Q: The target is a tautomerase family protein from Bacteroidota, with this sequence: MPLIRITLSENYSQEECGRISQSVHSAMIQEFNVPEDDYFHIIEQISPSRLFFPDQYLGMKHDAGILFIQIIASTGRTREQKQKLYKSIATEISASININPQNIIITLLENSKENWSFGNGELQNFNHI

The starting antibody Fv, numbered sequentially along each chain, is: VH: QVQLQESGPGLVKPSQTLSLTCSFSGFSSINIDNATGWIRQPSGKGLEWLAYILVSGDANYNPSLKSRLTISKDTSKNQVSLKITSVTAADTAVYFCARTFLLAFRYWGQGTLVTVSS VL: DIQMTQSTSSLSASVGDRVTITCRASQRIGRHLAWYQQKPGKAVKLLIYYASRLQSGVPSRFSGSGSGTDYTLTISSLQQEDFATYFCQQYARKSYTFGQGTKLEIK

Modelled complex:
């Protein structure tokens, strides 16, 4: 059920965007046990002049390579699963493209399954079969 | 299920252009910018990556062969094609089409033999 | 280009043996390494990706390890169907490269 929004500079190539998106999905599969075909990603490339951020925050250094990852997922994951998810996302992205992992900003929003509609204006029943 | 099938000429004469086509079907429900590529294997030898093309259209080539290679796609036919110019006996190999998922080559065709001979 | 070296080209083993196949990268590739199995007359099969992640449908006797430059594929108890050629492959860069292959033969 996750919906993922990735916001980053226009200076990233199409291939780099694809590697980032696939790295996030790989981490979701591994740490959140998301099925491989449960994939809803939005990639937003914007001008560097539209990205505003502190160059230092909580001991982290940020520059124009900053990457914002917003995750909306259903409730039920543990604090440990979340910690592993953030680590896996940062590790997989920084291994796949040339980026300092301190530039990777992740936010996780959780809601109940009743707050999702995957089409036709319907509330799908995920417990039915 | 994703299926890939190579189509090629079987026999090509030296100095000619080798053309290969990969037809794929049973599409993944995931619309990720995956790569479809070509890998070859001479008889009794290892695997050599040649090229790939992304769903978005970006292409990458083995640097040692790049001047002779052209990869292209035809989205309406679900096909990816490779051309190799100025072939020699060294280009005799089984040619595989393969497609990535999570960056690794997850789906492979069965391969097609191309022999370069007079 | 990043060269991938499988130092052993051929390896003999018996059913039930524990087998280890090694692969070395000429540069750091992190965990962007895959292992493939090829049997004569069969399609190439992905076994391991991301250095240690088992592909769906691959038996649990297969495992992968390593990061940086040194990687291993381990078969914990060799079965009759495991006699094949095994290739490592890096995908950390745009230019993909394969190791030379290690042929696993019945002893």
């Amino acid at each position: 059920m996750p919906l993922i929004r990735i916001t980053l500079s226009e200076n990233y190539s199409q291939e780099e965007c694809g590697r980032i998106s696939q790295s996030v999905h790989s981490a979701m599969i591994q740490e959140f046990n998301v099925p491989e075909d449960d994939y809803f990603h939005i990639i937003e490339q914007i001008s560097p002049s539209r990205l505003f951020f502190p160059d230092q925050y909580l001991g982290m250094k940020h520059d124009a390579g900053i990457l914002f990852i917003q995750i909306i997922a259903s409730t039920g994951r543990t604090r440990e699963q979340k910690q592993k998810l953030y680590k896996s996302i940062a590790t997989e992205i920084s291994a796949s493209i040339n980026i300092n992992p301190q530039n990777i900003i992740i936010t996780l929003l959780e809601n109940s399954k009743e707050n999702w509609s995957f089409g036709n204006g319907e509330l799908q029943n995920f417990n039915h079969i | 299920q994703v299926q890939l099938q190579e189509s090629g000429p079987g026999l090509v004469k030296p100095s000619q252009t080798l053309s290969l086509t990969c037809s794929f079907s049973g599409f993944s429900s995931i619309n990720i910018d995956n790569a479809t590529g070509w890998i070859r294997q001479p008889s009794g030898k290892g695997l050599e990556w040649l090229a790939y093309i992304l769903v978005s259209g970006d292409a990458n080539y083995n640097p040692s062969l790049k001047s002779r290679l052209t990869i292209s796609k035809d989205t309406s036919k679900n096909q990816v094609s490779l051309k190799i110019t100025s072939v020699t006996a060294a280009d005799t190999a089984v040619y595989f089409c393969a497609r990535t998922f999570l960056l690794a080559f997850r789906y492979w065709g069965q391969g097609t033999l191309v022999t370069v001979s007079s | 280009d990043i060269q991938m070296t499988q130092s052993t080209s051929s390896l003999s083993a018996s059913v039930g043996d524990r087998v280890t196949i090694t692969c070395r990268a000429s540069q750091r590739i992190g965990r962007h390494l895959a292992w493939y199995q090829q049997k004569p007359g069969k399609a190439v099969k992905l076994l391991i990706y991301y250095a240690s992640r088992l592909q769906s449908g691959v038996p649990s006797r297969f495992s992968g390890s390593g990061s940086g430059t040194d990687y291993t594929l381990t078969i914990s108890s060799l079965q009759q169907e495991d006699f094949a050629t095994y290739f490592c492959q890096q995908y950390a860069r745009k230019s993909y490269t394969f190791g030379q292959g290690t042929k696993l033969e019945i002893k």

A: All structures and binding outcomes here are computed predictions, untested by experiment.

Q: Take H:Asp58→Glu, where H: and L: mark the binder's heavy and light chains and target residues have no prefix. This CDR-H2 aspartate only grazes Gln14 and Glu15. Is the replacement expected to enhance or reduce affinity?

A: It is expected to do neither, so the starting design remains the running best. The glutamate puts its negative charge near Glu15, which offers it no attraction.

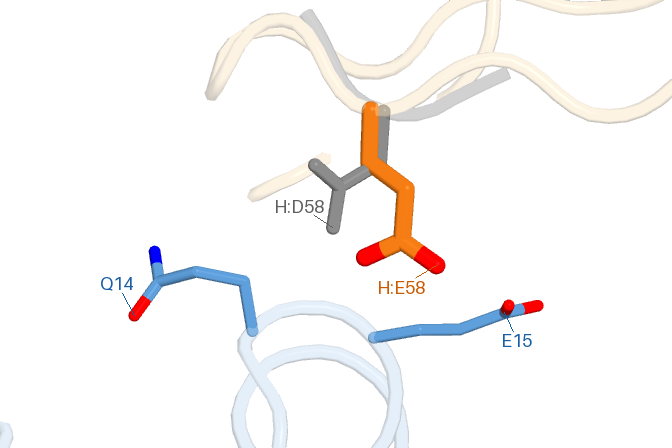
H:Asp58→Glu near Gln14 and Glu15, with the old side chain gray, the new one orange and target residues blue. Each close-up shows one of several predicted models, with close polar atoms joined by dashes; the text counts only contacts that most of the models share.

Q: In CDR-H3, H:Leu102 rests against Gln22 and Ser26, and its backbone hydrogen-bonds to Gln22. Does H:Leu102→Ser undermine what the running best already does well?

A: Yes, it severely undermines predicted binding, and leucine stays. The mutant cannot be placed reliably on the target, so its contacts are unknown. Serine is probably too small and polar to replace leucine's packing against this helix.

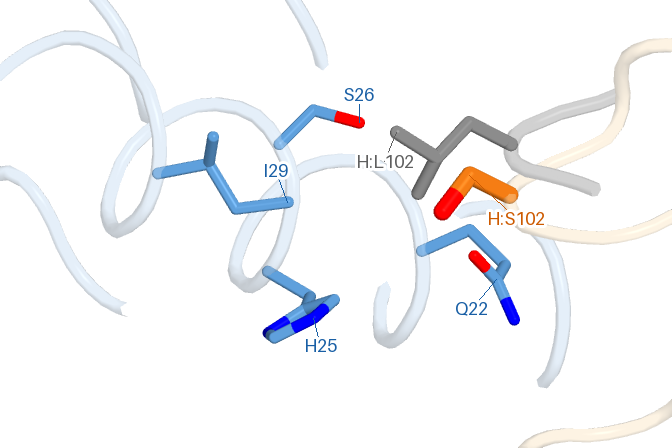
H:Leu102→Ser with target Gln22, His25, Ser26 and Ile29.

Q: L:Arg93 in CDR-L3 makes only glancing contact with Arg19. Is L:Arg93→Thr bad news for binding?

A: No, the prediction is neutral news, and the running best is unchanged. Threonine also just brushes Arg19, suggesting that neither side chain contributes much in this design.

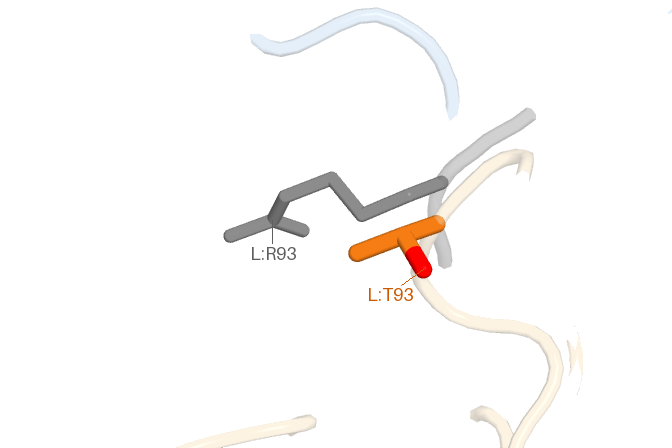
L:Arg93→Thr, with no target residue close enough to be drawn.

Q: Its neighbor L:Lys94 lies against Glu15 and forms a salt bridge with it. Does the L:Lys94→Asn mutant show enhanced affinity over the running best?

A: No, predicted affinity is comparable, and lysine stays. Asparagine scarcely reaches Glu15 and Arg19, while the backbone of H:Asp33 gains a hydrogen bond to Gln22. The salt bridge may be worth little, or the new bond may offset its loss.

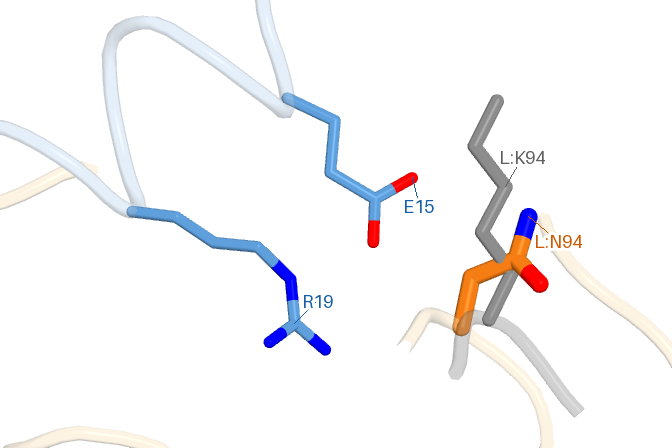
L:Lys94→Asn with target Glu15 and Arg19.

Q: H:Ser56 in CDR-H2 sits against Gln14. Is H:Ser56→Thr expected to be affinity-enhancing or affinity-reducing?

A: Expected to be neither, so it is not carried forward. Threonine meets the same glutamine, and its extra methyl group apparently adds nothing useful.

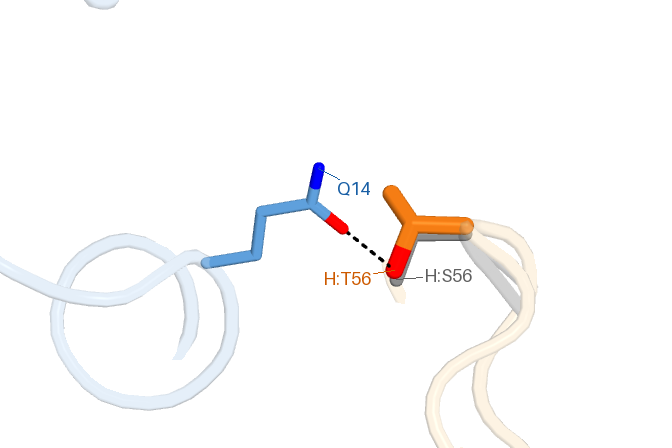
H:Ser56→Thr beside target Gln14.

Q: H:Phe101 in CDR-H3 leans on Glu36, in a target loop. Does H:Phe101→Lys undermine what the running best does well?

A: No, it builds on it: predicted binding improves, and this mutant becomes the running best. Lysine still lies against Glu36 and adds salt bridges to Glu36 and Asp37. A positive charge probably suits this acidic loop better than an aromatic ring does.

Other contacts shift too. H:Leu102 reaches Glu36, and L:Arg31 settles against Glu92, hydrogen-bonding to it through its own backbone. L:Arg53 loses its hydrogen bonds to Ser26 and its salt bridge with Glu92.

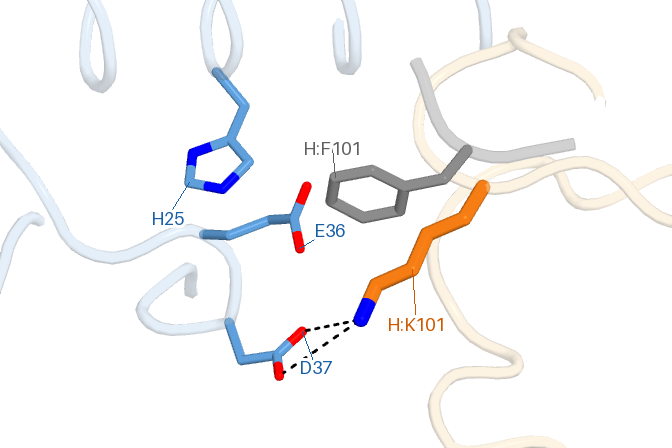
H:Phe101→Lys with target His25, Glu36 and Asp37.

Q: Also in CDR-H3, H:Leu103 contacts Arg19 and Gln22, with a hydrogen bond from its backbone to Gln22. Frankly, is H:Leu103→Phe bad news for binding?

A: No, good news: predicted binding rises, and H:Phe103 joins H:Lys101 in the running best. The ring covers Gly18 as well as Arg19 and Gln22. Glycine has no side chain, so it likely leaves room on the helix for a flat ring.

H:Ile32 also gains packing against Gln14 and Gly18, and L:Arg31 against Gln30. The gains seem to outweigh the losses: the backbones at H:102 and H:103 no longer bond to Gln22, and L:Tyr50 comes away from Gln30 and Glu92.

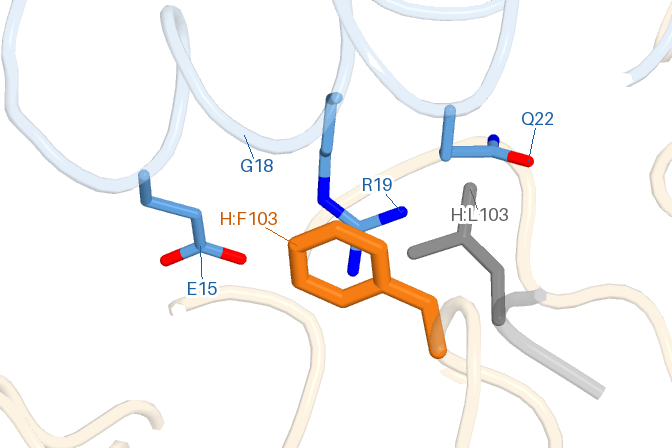
H:Leu103→Phe with target Glu15, Gly18, Arg19 and Gln22.

Q: In this running best, L:Arg93 lies along Ala95 and Ser96 and hydrogen-bonds to the backbone of Ala95. Does the L:Arg93→Asp mutant show enhanced affinity?

A: No, predicted affinity is greatly diminished, so arginine stays. No trustworthy bound structure emerges. Aspartate is plausibly too short to keep the packing, and its charged side chain cannot donate a hydrogen bond to a backbone carbonyl. Threonine is tolerated in the starting design, but there this position is hardly engaged, so both context and charge may matter.

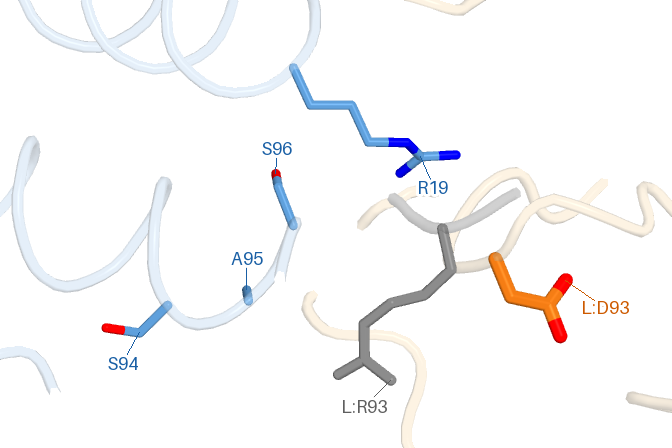
L:Arg93→Asp with target Arg19, Ser94, Ala95 and Ser96.

Q: Back to H:Phe103, which covers Gly18, Arg19 and Gln22. Is H:Phe103→Met expected to enhance or reduce affinity?

A: It is expected to reduce it, and phenylalanine is kept. Methionine holds Arg19 and Gln22 and restores the backbone bond to Gln22, but misses Gly18. H:Ile32 shifts from Gln14 and Gly18 to Gln22 and Tyr39, and L:Arg31 loses a salt bridge with Glu92. Like leucine, methionine probably covers this patch less well than the ring.

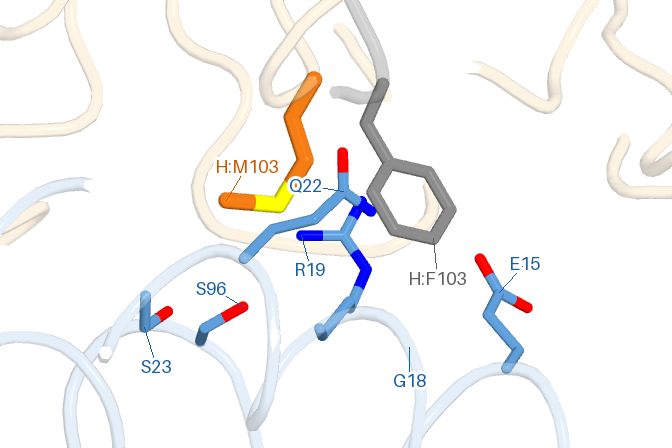
H:Phe103→Met among target residues including Gly18, Arg19 and Gln22.

Q: L:Arg31 in CDR-L1 forms salt bridges with Glu31 and Glu92 and rests on Gln30 and Glu92. It also hydrogen-bonds to Ser88 and, through its backbone, to Glu92. Does L:Arg31→Lys undermine the running best?

A: Yes, predicted binding is badly undermined, and the replacement is dropped. The modeled complex is too uncertain to read contacts from. Since lysine keeps the charge, the likely need is for arginine's longer reach and broad guanidinium group, which can engage several partners at once.

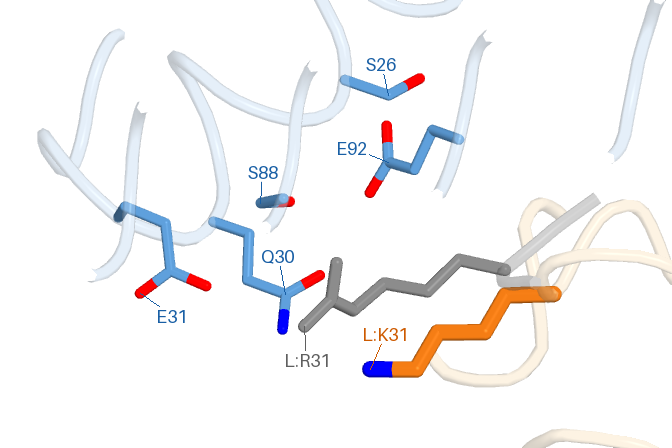
L:Arg31→Lys with target Ser26, Gln30, Glu31, Ser88 and Glu92.

Q: H:Phe103→Trp enlarges the ring that sits over Gly18, Arg19 and Gln22. Is that bad news for binding?

A: Yes, predicted binding suffers, so phenylalanine stays. Tryptophan keeps those contacts and adds Glu15, but L:Arg31 loses its salt bridge with Glu31, and L:Tyr50 its hydrogen bonds to Gln22. The extra bulk may disturb how the light chain sits, so covering Gly18 does not appear to be enough.

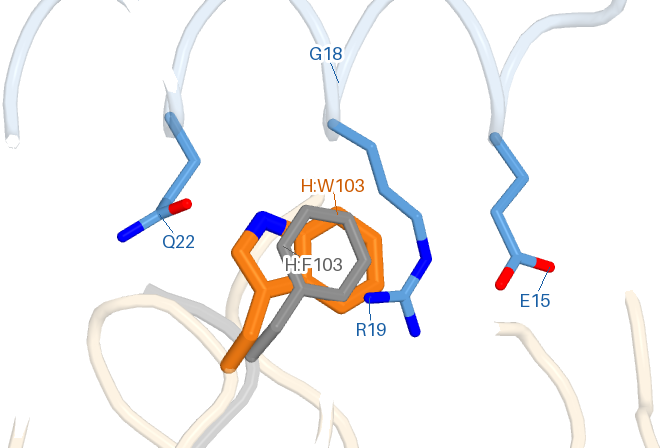
H:Phe103→Trp with target Glu15, Gly18, Arg19 and Gln22.

Q: H:Lys101 forms salt bridges with Glu36 and Asp37. Does the H:Lys101→Glu mutant show enhanced affinity over the running best?

A: No, computed affinity is sharply diminished, and lysine is kept. The salt bridges give way to a negative charge beside Glu36. Elsewhere, L:Arg31 loses its bond to Ser88 and its salt bridge with Glu92. Charge is the likely explanation, since this position does best with lysine, less well with neutral phenylalanine and poorly with glutamate.

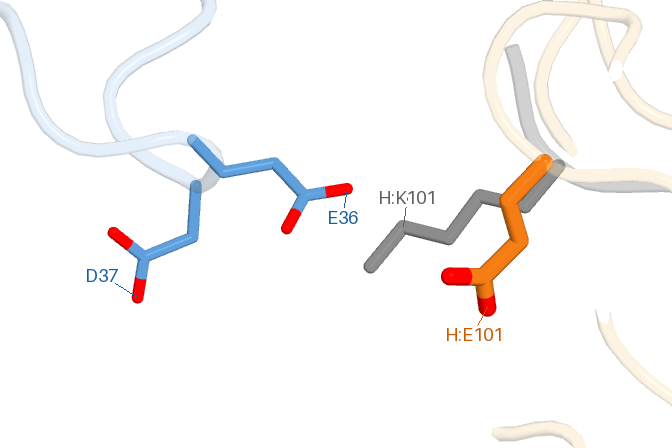
H:Lys101→Glu with target Glu36 and Asp37.

Q: H:Phe103→Asn puts a small polar side chain where the ring meets Gly18, Arg19 and Gln22. Is it expected to be affinity-enhancing or affinity-reducing?

A: Expected to be reducing, so the running best stands. Asparagine only skims Gln22. H:Ile32 loses its packing with Gln14 and Gly18, and H:Tyr52 with Glu15. New contacts from H:Leu102 and L:Tyr50 apparently cannot make up for leaving the patch uncovered.

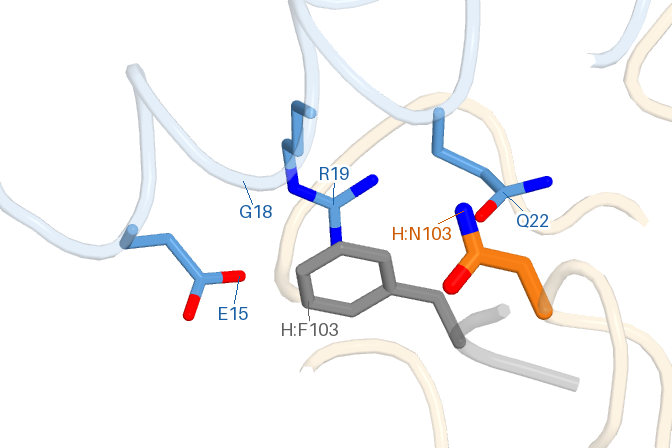
H:Phe103→Asn with target Glu15, Gly18, Arg19 and Gln22.

Q: H:Tyr52 in CDR-H2 hydrogen-bonds to Glu15 and Arg19 and lies against Glu15. Does H:Tyr52→Phe undermine what the running best does well?

A: No, it is predicted to keep pace, though it is not adopted. Without the hydroxyl, those bonds vanish and the ring is left at the edge of contact with Glu15 and Arg19. H:Asp33 gains a hydrogen bond to Tyr39, while L:Arg31 loses its salt bridge with Glu92. The contacts do not clearly explain why the losses cost so little.

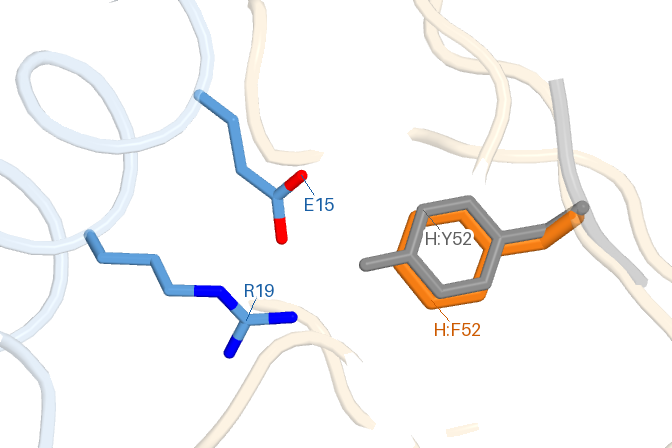
H:Tyr52→Phe with target Glu15 and Arg19.

Q: Which design is best overall?

A: H:Phe101→Lys/H:Leu103→Phe, which is predicted to bind far better than the starting design and has a confidently modeled interface. Its sequence is: VH: QVQLQESGPGLVKPSQTLSLTCSFSGFSSINIDNATGWIRQPSGKGLEWLAYILVSGDANYNPSLKSRLTISKDTSKNQVSLKITSVTAADTAVYFCARTKLFAFRYWGQGTLVTVSS VL: DIQMTQSTSSLSASVGDRVTITCRASQRIGRHLAWYQQKPGKAVKLLIYYASRLQSGVPSRFSGSGSGTDYTLTISSLQQEDFATYFCQQYARKSYTFGQGTKLEIK

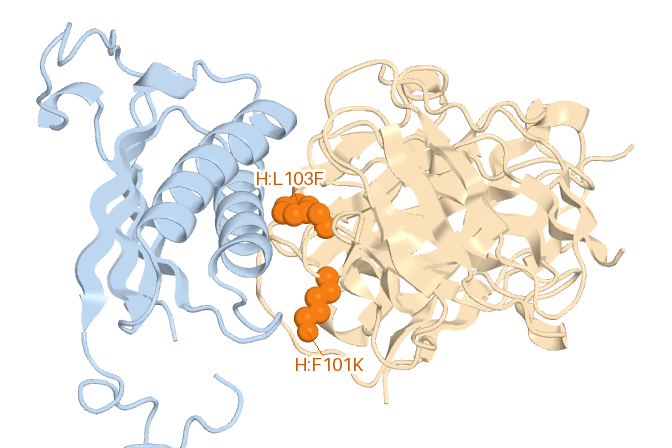
The whole final complex, with the target pale blue, the binder pale orange and the side chains of H:Phe101→Lys/H:Leu103→Phe as orange spheres.

Q: What does this target want from a binder?

A: In CDR-H3, the predictions favor a positive lysine at H:101 facing Glu36 and Asp37, a hydrophobic leucine at H:102 against His25 and Glu36, and a phenylalanine-sized ring at H:103 over Gly18, Arg19 and Gln22. In the light chain, they favor arginine at L:31, pairing with Glu31 and Glu92, and at L:93, beside Ala95 and Ser96. The positions around Gln14 and Glu15 look more forgiving, as the replacements at H:52, H:56, H:58 and L:94 change little.

The predictions argue most strongly against acidic side chains at H:101 or L:93, serine at H:102 and even the conservative lysine at L:31. At H:103, they disfavor trading the phenyl ring for a more flexible, bulkier or small polar side chain.